# Reshaping a nanobody against an ABM domain-containing protein

A glutamate on a helix of the target, an ABM domain-containing protein from Bacillales, hydrogen-bonds to the backbone of a nanobody's CDR2 loop. All structures and outcomes described here are computed predictions, not measurements.

Target: MIIIHAFLKVEPIHRNEFLEQAKKVTMPSQEEEGNISYQFFEDPEQPNEFVFIEKWKDQAAITYHEQTSHFKTFVSNVPGLLREPLHVELFEAAARQ

Starting nanobody: EVQLVESGGGVVQPGGSLRLSCAASGFTRGVFKSYWYRQAAGIERELIASIGYYGIKEYADSVKGRFTISRDNSENTMYLQMNSLRAEDTGLYYCVKEYLYPDDDDEAETEEHWGQGTLVTVSS

This is the structural model for those sequences.
Amino acid sequence: MIIIHAFLKVEPIHRNEFLEQAKKVTMPSQEEEGNISYQFFEDPEQPNEFVFIEKWKDQAAITYHEQTSHFKTFVSNVPGLLREPLHVELFEAAARQ
Amino acid sequence: EVQLVESGGGVVQPGGSLRLSCAASGFTRGVFKSYWYRQAAGIERELIASIGYYGIKEYADSVKGRFTISRDNSENTMYLQMNSLRAEDTGLYYCVKEYLYPDDDDEAETEEHWGQGTLVTVSS
């Protein structure tokens, strides 16, 4: 299992457009066979600072995701909405039961 | 407009090392997949290494374990560290950046930018 944290700092003027793009990418990503979970959250102490928390079965699942139209639409539209380039962290992990 | 300039090519003996650099200028905010291609004489260009949007690195089997792709986003520079060089690695090495642009509400448009290439010659 691979965990991705994608951190986005959104310009306040672009907040509504960002939320539309984030919602638009979320459900199609959740429908991918290789997706375990896909959600985004906002920091309650830092308005317009968001994180996507993504769990994928393996690297092949992520490679497939990067080729999808919903991913390409998101990554082509969102960078212009941010105060700085997004930051990504990847972890190899196993869930504990 | 993005311009890509490769450097670091040269003549090296088998078993030697080189580090290629790819400096980008005219950078706009966007998403980049970055690649190194090589072209030997009389052969089609070969994709040898890439870095995806999430930072996942992929290599052609012919270079795995010998070449390392990396990038420094603060300097807008991509690198290819080439170790244990072989005669078959001789060729013109190109850096490539793929930008995704919004075309309209529903589709991303892809634009590739290529450098001029830097020559690597592996010979005794």

Numbering runs sequentially along each chain, not by an antibody scheme. The glutamate is target Glu66. Each round changes the binder, starting from the best design so far, the baseline.

## Round 1: G30Q and E107S

Binder Gly30 in CDR1 grazes target Pro79, and Glu107 in CDR3 grazes target Thr73. The pair is predicted to be affinity-neutral, so the baseline stays. Gln30 hydrogen-bonds to the backbone of target Val75, but binder Arg29 and Tyr54 lose hydrogen bonds, perhaps cancelling the gain.

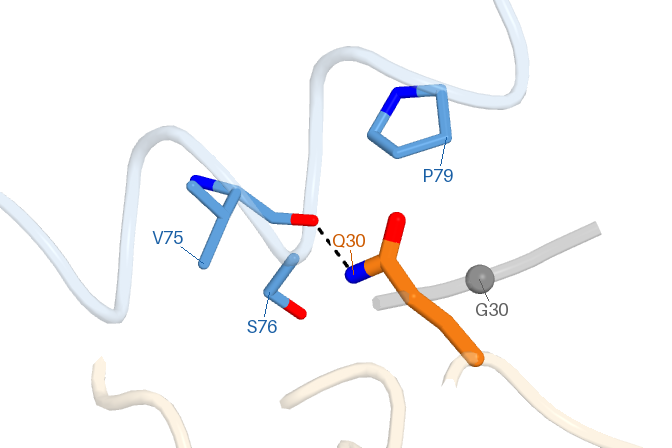
G30Q near target Val75, Ser76 and Pro79, with the old side chain gray, the new orange and target residues blue. In every panel, a dashed line is a polar contact in that particular model; the description keeps to bonds found in a majority of the models.

## Round 2: Y53F and T110D

Tyr53 in CDR2 lies against target Phe71, Val75 and Leu86, while Thr110 in CDR3 has no lasting contact. Predicted association is favored over the baseline, and both changes carry forward. Phe53 keeps those contacts and the backbone bond to target Glu66; Asp110 stays free. Shedding a hydroxyl may suit this hydrophobic patch, though neither change is tested alone.

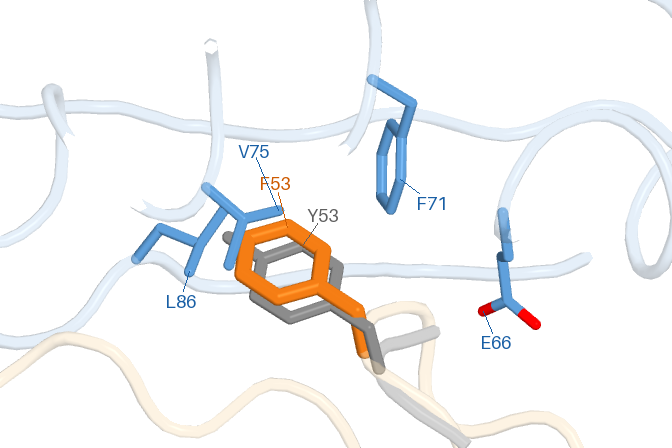
Y53F among target Glu66, Phe71, Val75 and Leu86.

## Round 3: R29A and E58G

Arg29 in CDR1 now rests on target Gly80, and Glu58 in CDR2 brushes target Gln59 and Thr63. The variant is predicted to bind about as well and is not kept. Neither replacement holds a contact, suggesting both original side chains are dispensable.

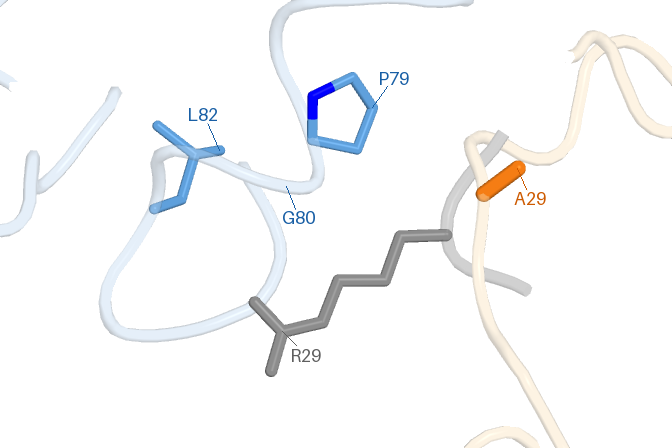
R29A near target Pro79, Gly80 and Leu82.

## Round 4: F53R and A108Q

Binder Phe53 covers the hydrophobic patch, and Ala108 in CDR3 touches target Lys72. Together the changes sharply reduce predicted affinity. No reliable bound arrangement emerges. Burying arginine's charge among nonpolar residues is a likely cause, though Gln108 may contribute.

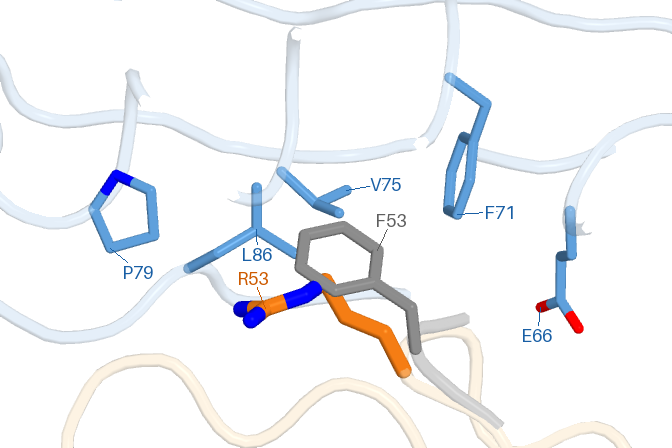
F53R with target Glu66, Phe71, Val75 and Leu86.

## Round 5: R29V and A108L

Binder Arg29 meets target Gly80, and Ala108 meets target Lys72. Modelled association is on par with the baseline, which stands. Val29 touches target Pro79 and Leu108 adds target Thr73, but binder Asp106 loses its salt bridge to target Lys24, possibly an even trade.

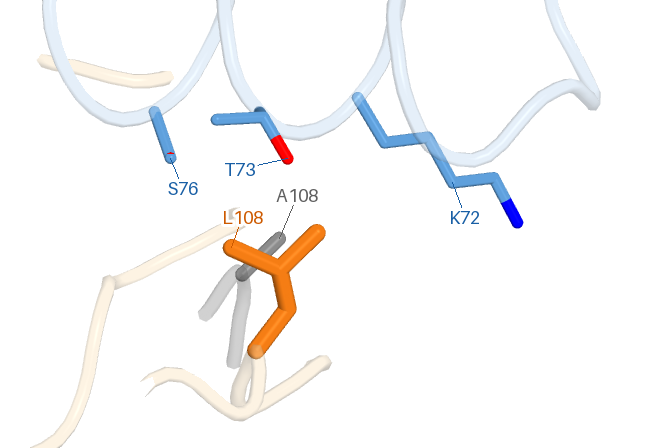
A108L beside target Lys72, Thr73 and Ser76.

## Round 6: R29G and P102F

Binder Arg29 touches target Gly80, while Pro102 in CDR3 sits against target Ser76 and Asn77. The variant is predicted to bind worse. Gly29 loses contact, Phe102 adds target Thr73, and the binder's Asp106 salt bridge and Tyr54 backbone bond disappear. Adding glycine and removing proline may each loosen a loop.

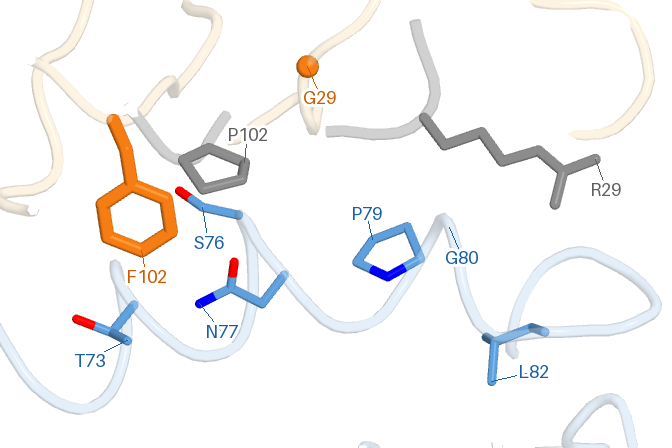
P102F and R29G with target Thr73, Ser76, Asn77 and Gly80.

## Round 7: K57S and Y101H

Lys57 in CDR2 skims target Gln59, and Tyr101 in CDR3 skims target Ser76. The changes are computed to be affinity-neutral and are set aside. The replacements remain just as peripheral, which probably explains the tolerance.

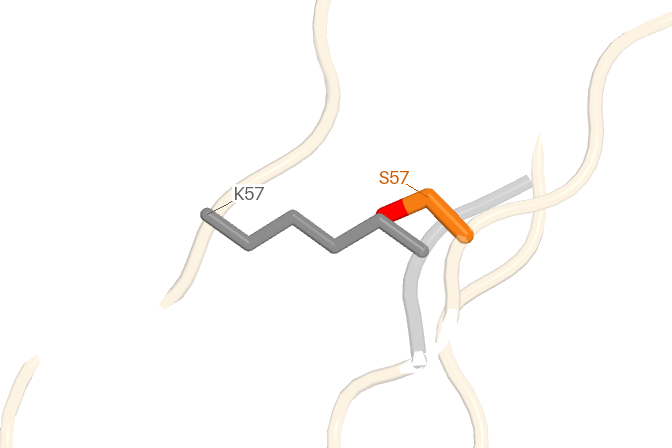
K57S, with no target residue near enough to draw.

## Round 8: F53L and I56P

Binder Phe53 occupies its patch, and Ile56 in CDR2 nestles against target Gln59, Ile62 and Leu90. Predicted association is disfavored relative to the baseline. Leu53 keeps the same partners, but Pro56 trades target Leu90 for Glu66, and binder Tyr54 loses its bond to target His65. Proline may distort the loop, or leucine may fill the patch less fully.

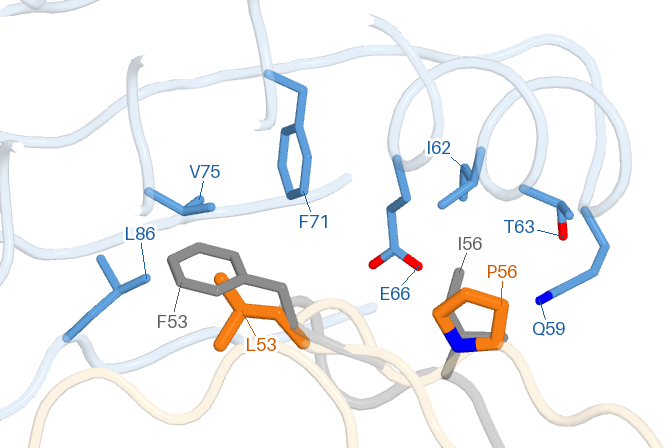
F53L and I56P with target Gln59, Ile62, Glu66 and Phe71.

## Round 9: G30K and Y54N

Binder Gly30 lightly touches target Val75 and Pro79. Tyr54 in CDR2 fills a pocket lined by target Ile4, Ile62, Glu66 and Phe71, hydrogen-bonding to target Glu54 and His65. The variant is expected to bind far worse. It cannot be placed confidently, plausibly because asparagine is too short to fill the pocket, although Lys30 may also interfere.

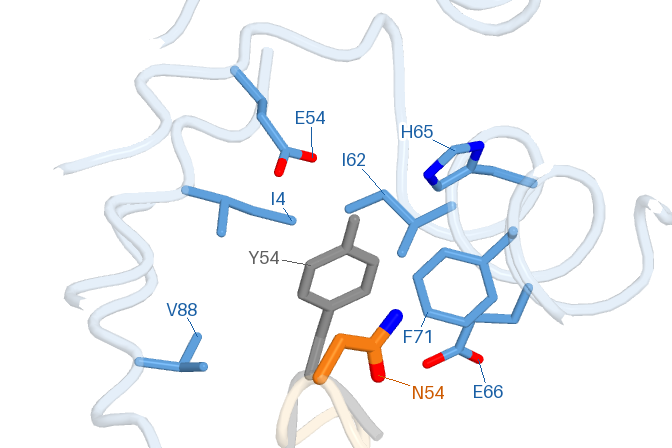
Y54N laid onto the earlier design's pose, among target Ile4, Glu54, His65 and Phe71.

## Round 10: I56Y and P102L

Binder Ile56 contacts target Gln59, Ile62 and Leu90; Pro102 contacts target Ser76 and Asn77. The pair is predicted to reduce affinity. Tyr56 hydrogen-bonds to target Gln59 but leaves both hydrophobic partners, perhaps because its ring is too bulky. Leu102 keeps proline's contacts, yet the binder's Asp106 salt bridge breaks.

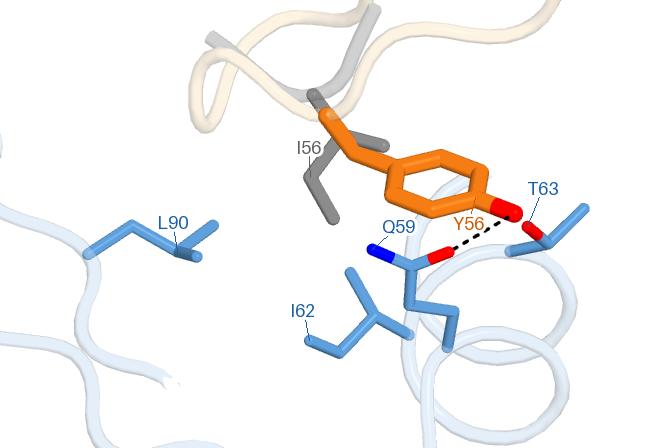
I56Y near target Gln59, Ile62 and Leu90.

## Round 11: F53H and E58S

Binder Phe53 presses on target Phe71, Val75 and Leu86, while Glu58 hardly reaches target Gln59 and Thr63. Computed association is less favorable than the baseline's. His53 loses target Leu86, and Ser58 has no stable partner. Since removing Glu58 is tolerated in round 3, the smaller, more polar ring is the likelier cause.

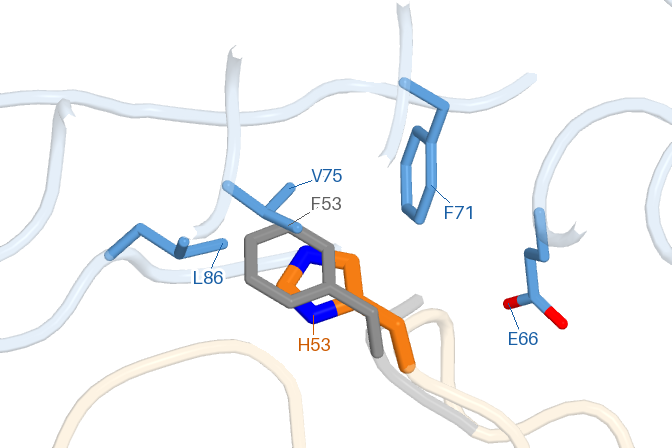
F53H among target Glu66, Phe71, Val75 and Leu86.

## Round 12: Y54R and D106Y

Binder Tyr54 fills its pocket, and Asp106 in CDR3 pairs with target Lys24. The variant is predicted to bind far worse. No trustworthy complex results. Losing that salt bridge is tolerated in round 5, so suspicion falls mainly on putting a flexible, charged chain where a flat ring fits.

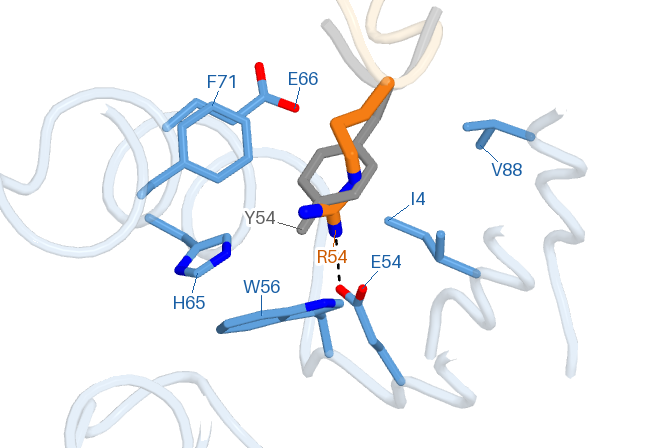
Y54R with target Ile4, Glu54, His65 and Phe71.

## Round 13: I56N and P102Y

Binder Ile56 leans on target Gln59, Ile62 and Leu90, and Pro102 on target Ser76 and Asn77. The changes are strongly affinity-reducing in the model. Asn56 hydrogen-bonds to target Glu66 and Tyr102 to target Asn77, but isoleucine's packing and the binder's Asp106 salt bridge vanish. New hydrogen bonds, which compete with water, apparently cannot repay those losses.

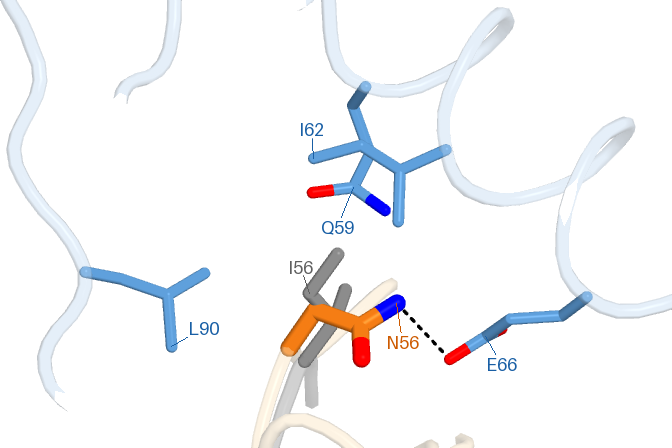
I56N near target Gln59, Ile62, Glu66 and Leu90.

## Round 14: V31L and I56Q

Val31 in CDR1 now only brushes target Val75, while binder Ile56 spans target Gln59, Ile62 and Leu90. Predicted association falls below the baseline. Leu31 settles onto target Val75, and Gln56 bonds to target Glu66 but abandons both hydrophobic partners. Binder Phe32 also loses its packing, so either change could be responsible.

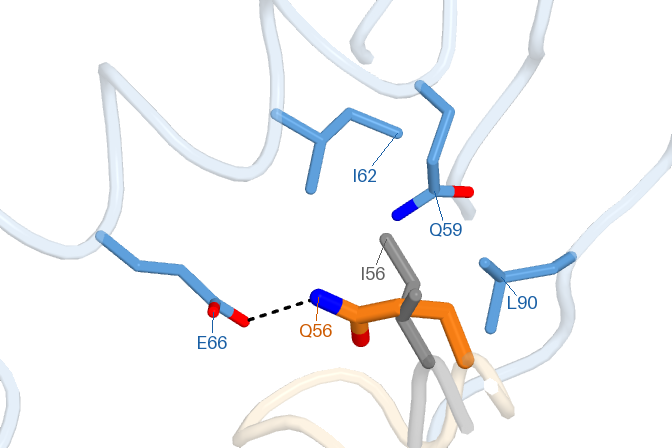
I56Q near target Gln59, Ile62, Glu66 and Leu90.

## Round 15: G30T and F32I

In CDR1, Gly30 grazes target Val75 and Pro79, and Phe32 rests on target Glu66, Phe71 and Lys72. The variant is predicted to bind better and becomes the baseline. Thr30 lies against target Val75 and hydrogen-bonds to its backbone, while Ile32 retains target Phe71 and Lys72. Binder Asp110 gains a salt bridge to that lysine. These gains may outweigh binder Tyr54's lost contact with target His65.

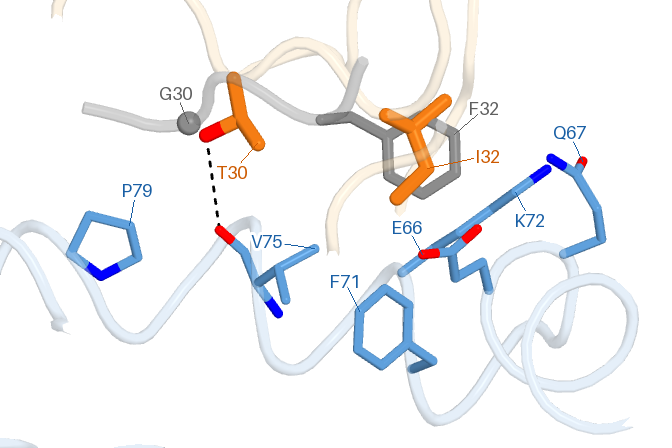
F32I and G30T with target Glu66, Phe71, Lys72 and Val75.

## Round 16: A108L and E109R

In CDR3, Ala108 touches target Lys72, and Glu109 has no steady partner. The pair is modelled as affinity-neutral and is dropped. Leu108 adds target Ser76, and Arg109 stays free. As in round 5, extra bulk here seems to offer little.

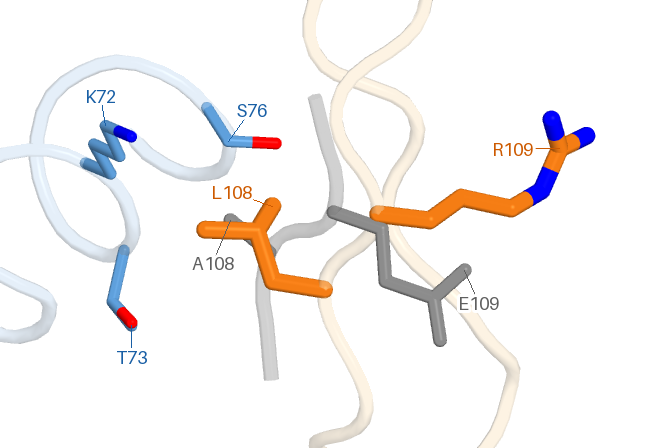
A108L and E109R near target Lys72, Thr73 and Ser76.

## Round 17: G52S and E112L

Gly52 in CDR2 just reaches target Glu66, while Glu112 in CDR3 holds no contact. Predicted association matches the baseline, which is retained. Ser52 hydrogen-bonds to target Glu66, and Leu112 remains unengaged. The new bond may merely replace one to water.

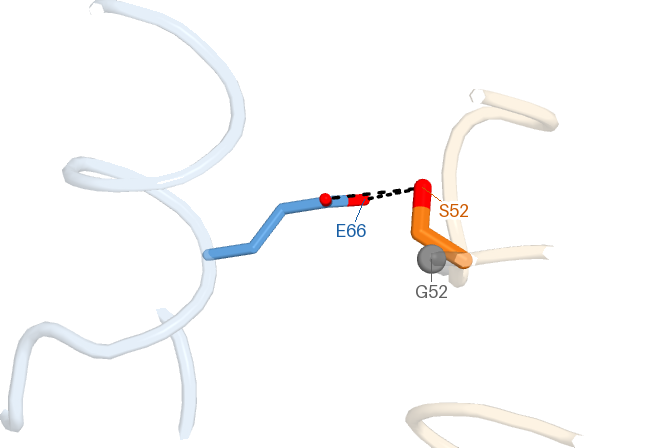
G52S beside target Glu66.

## Round 18: I56L and L100V

Binder Ile56 touches target Gln59, Ile62 and Leu90, and Leu100 in CDR3 touches target Lys72 and Ser76. The variant is predicted to bind better, and both changes are kept. Each replacement preserves its partners, while binder Tyr54 regains its bond to target His65 and its packing against target Glu54. A subtle shift in shape may reseat the tyrosine, though neither change is isolated.

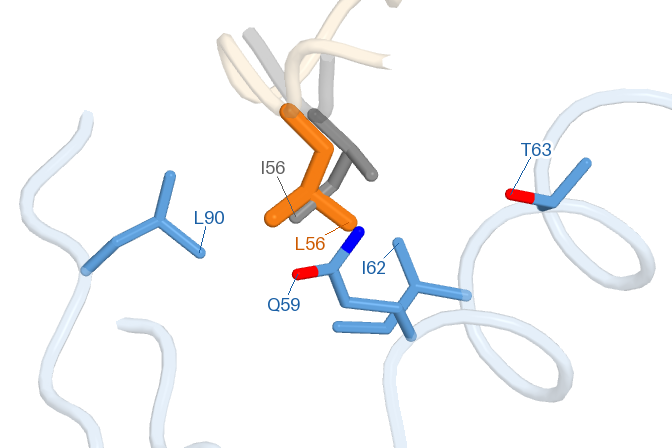
I56L among target Gln59, Ile62 and Leu90.

## The final design

The best design carries G30T, F32I, Y53F, I56L, L100V and T110D. It is predicted to bind far better than the start, with a confidently modelled interface.

Final sequence: EVQLVESGGGVVQPGGSLRLSCAASGFTRTVIKSYWYRQAAGIERELIASIGFYGLKEYADSVKGRFTISRDNSENTMYLQMNSLRAEDTGLYYCVKEYVYPDDDDEAEDEEHWGQGTLVTVSS

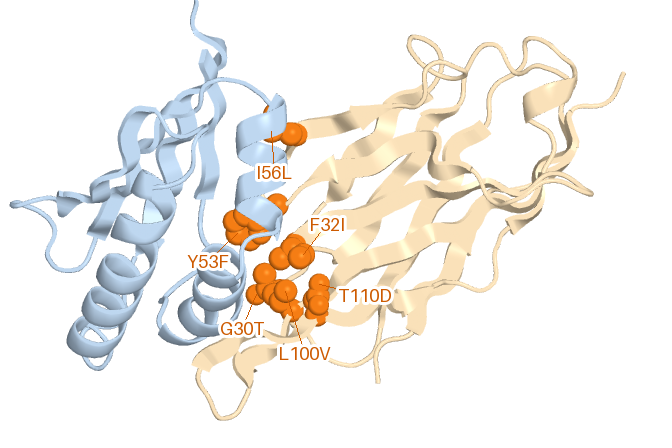
The final complex, with the target pale blue, the binder pale orange and changed side chains as orange spheres.

## What this target wants

Because changes come in pairs, preferences at single positions are inferences. The predictions favor a CDR2 core of Phe53 on the hydrophobic patch, Tyr54 in the partly polar pocket, and a branched aliphatic residue at position 56 reaching target Ile62 and Leu90. Around that core, they favor binder Thr30 with Ile32 along the target helix bearing Lys72 and Val75, and a compact hydrophobic residue at position 100. In the best design, binder Glu98 and Asp110 also pair with target Lys72, and Asp106 with target Lys24.

The predictions disfavor variants with polar or charged residues at binder position 53, replacements of Tyr54, or polar, aromatic or proline residues at 56. Every variant replacing binder Pro102 also fares worse. Avoid trading the core's hydrophobic packing for extra hydrogen bonds.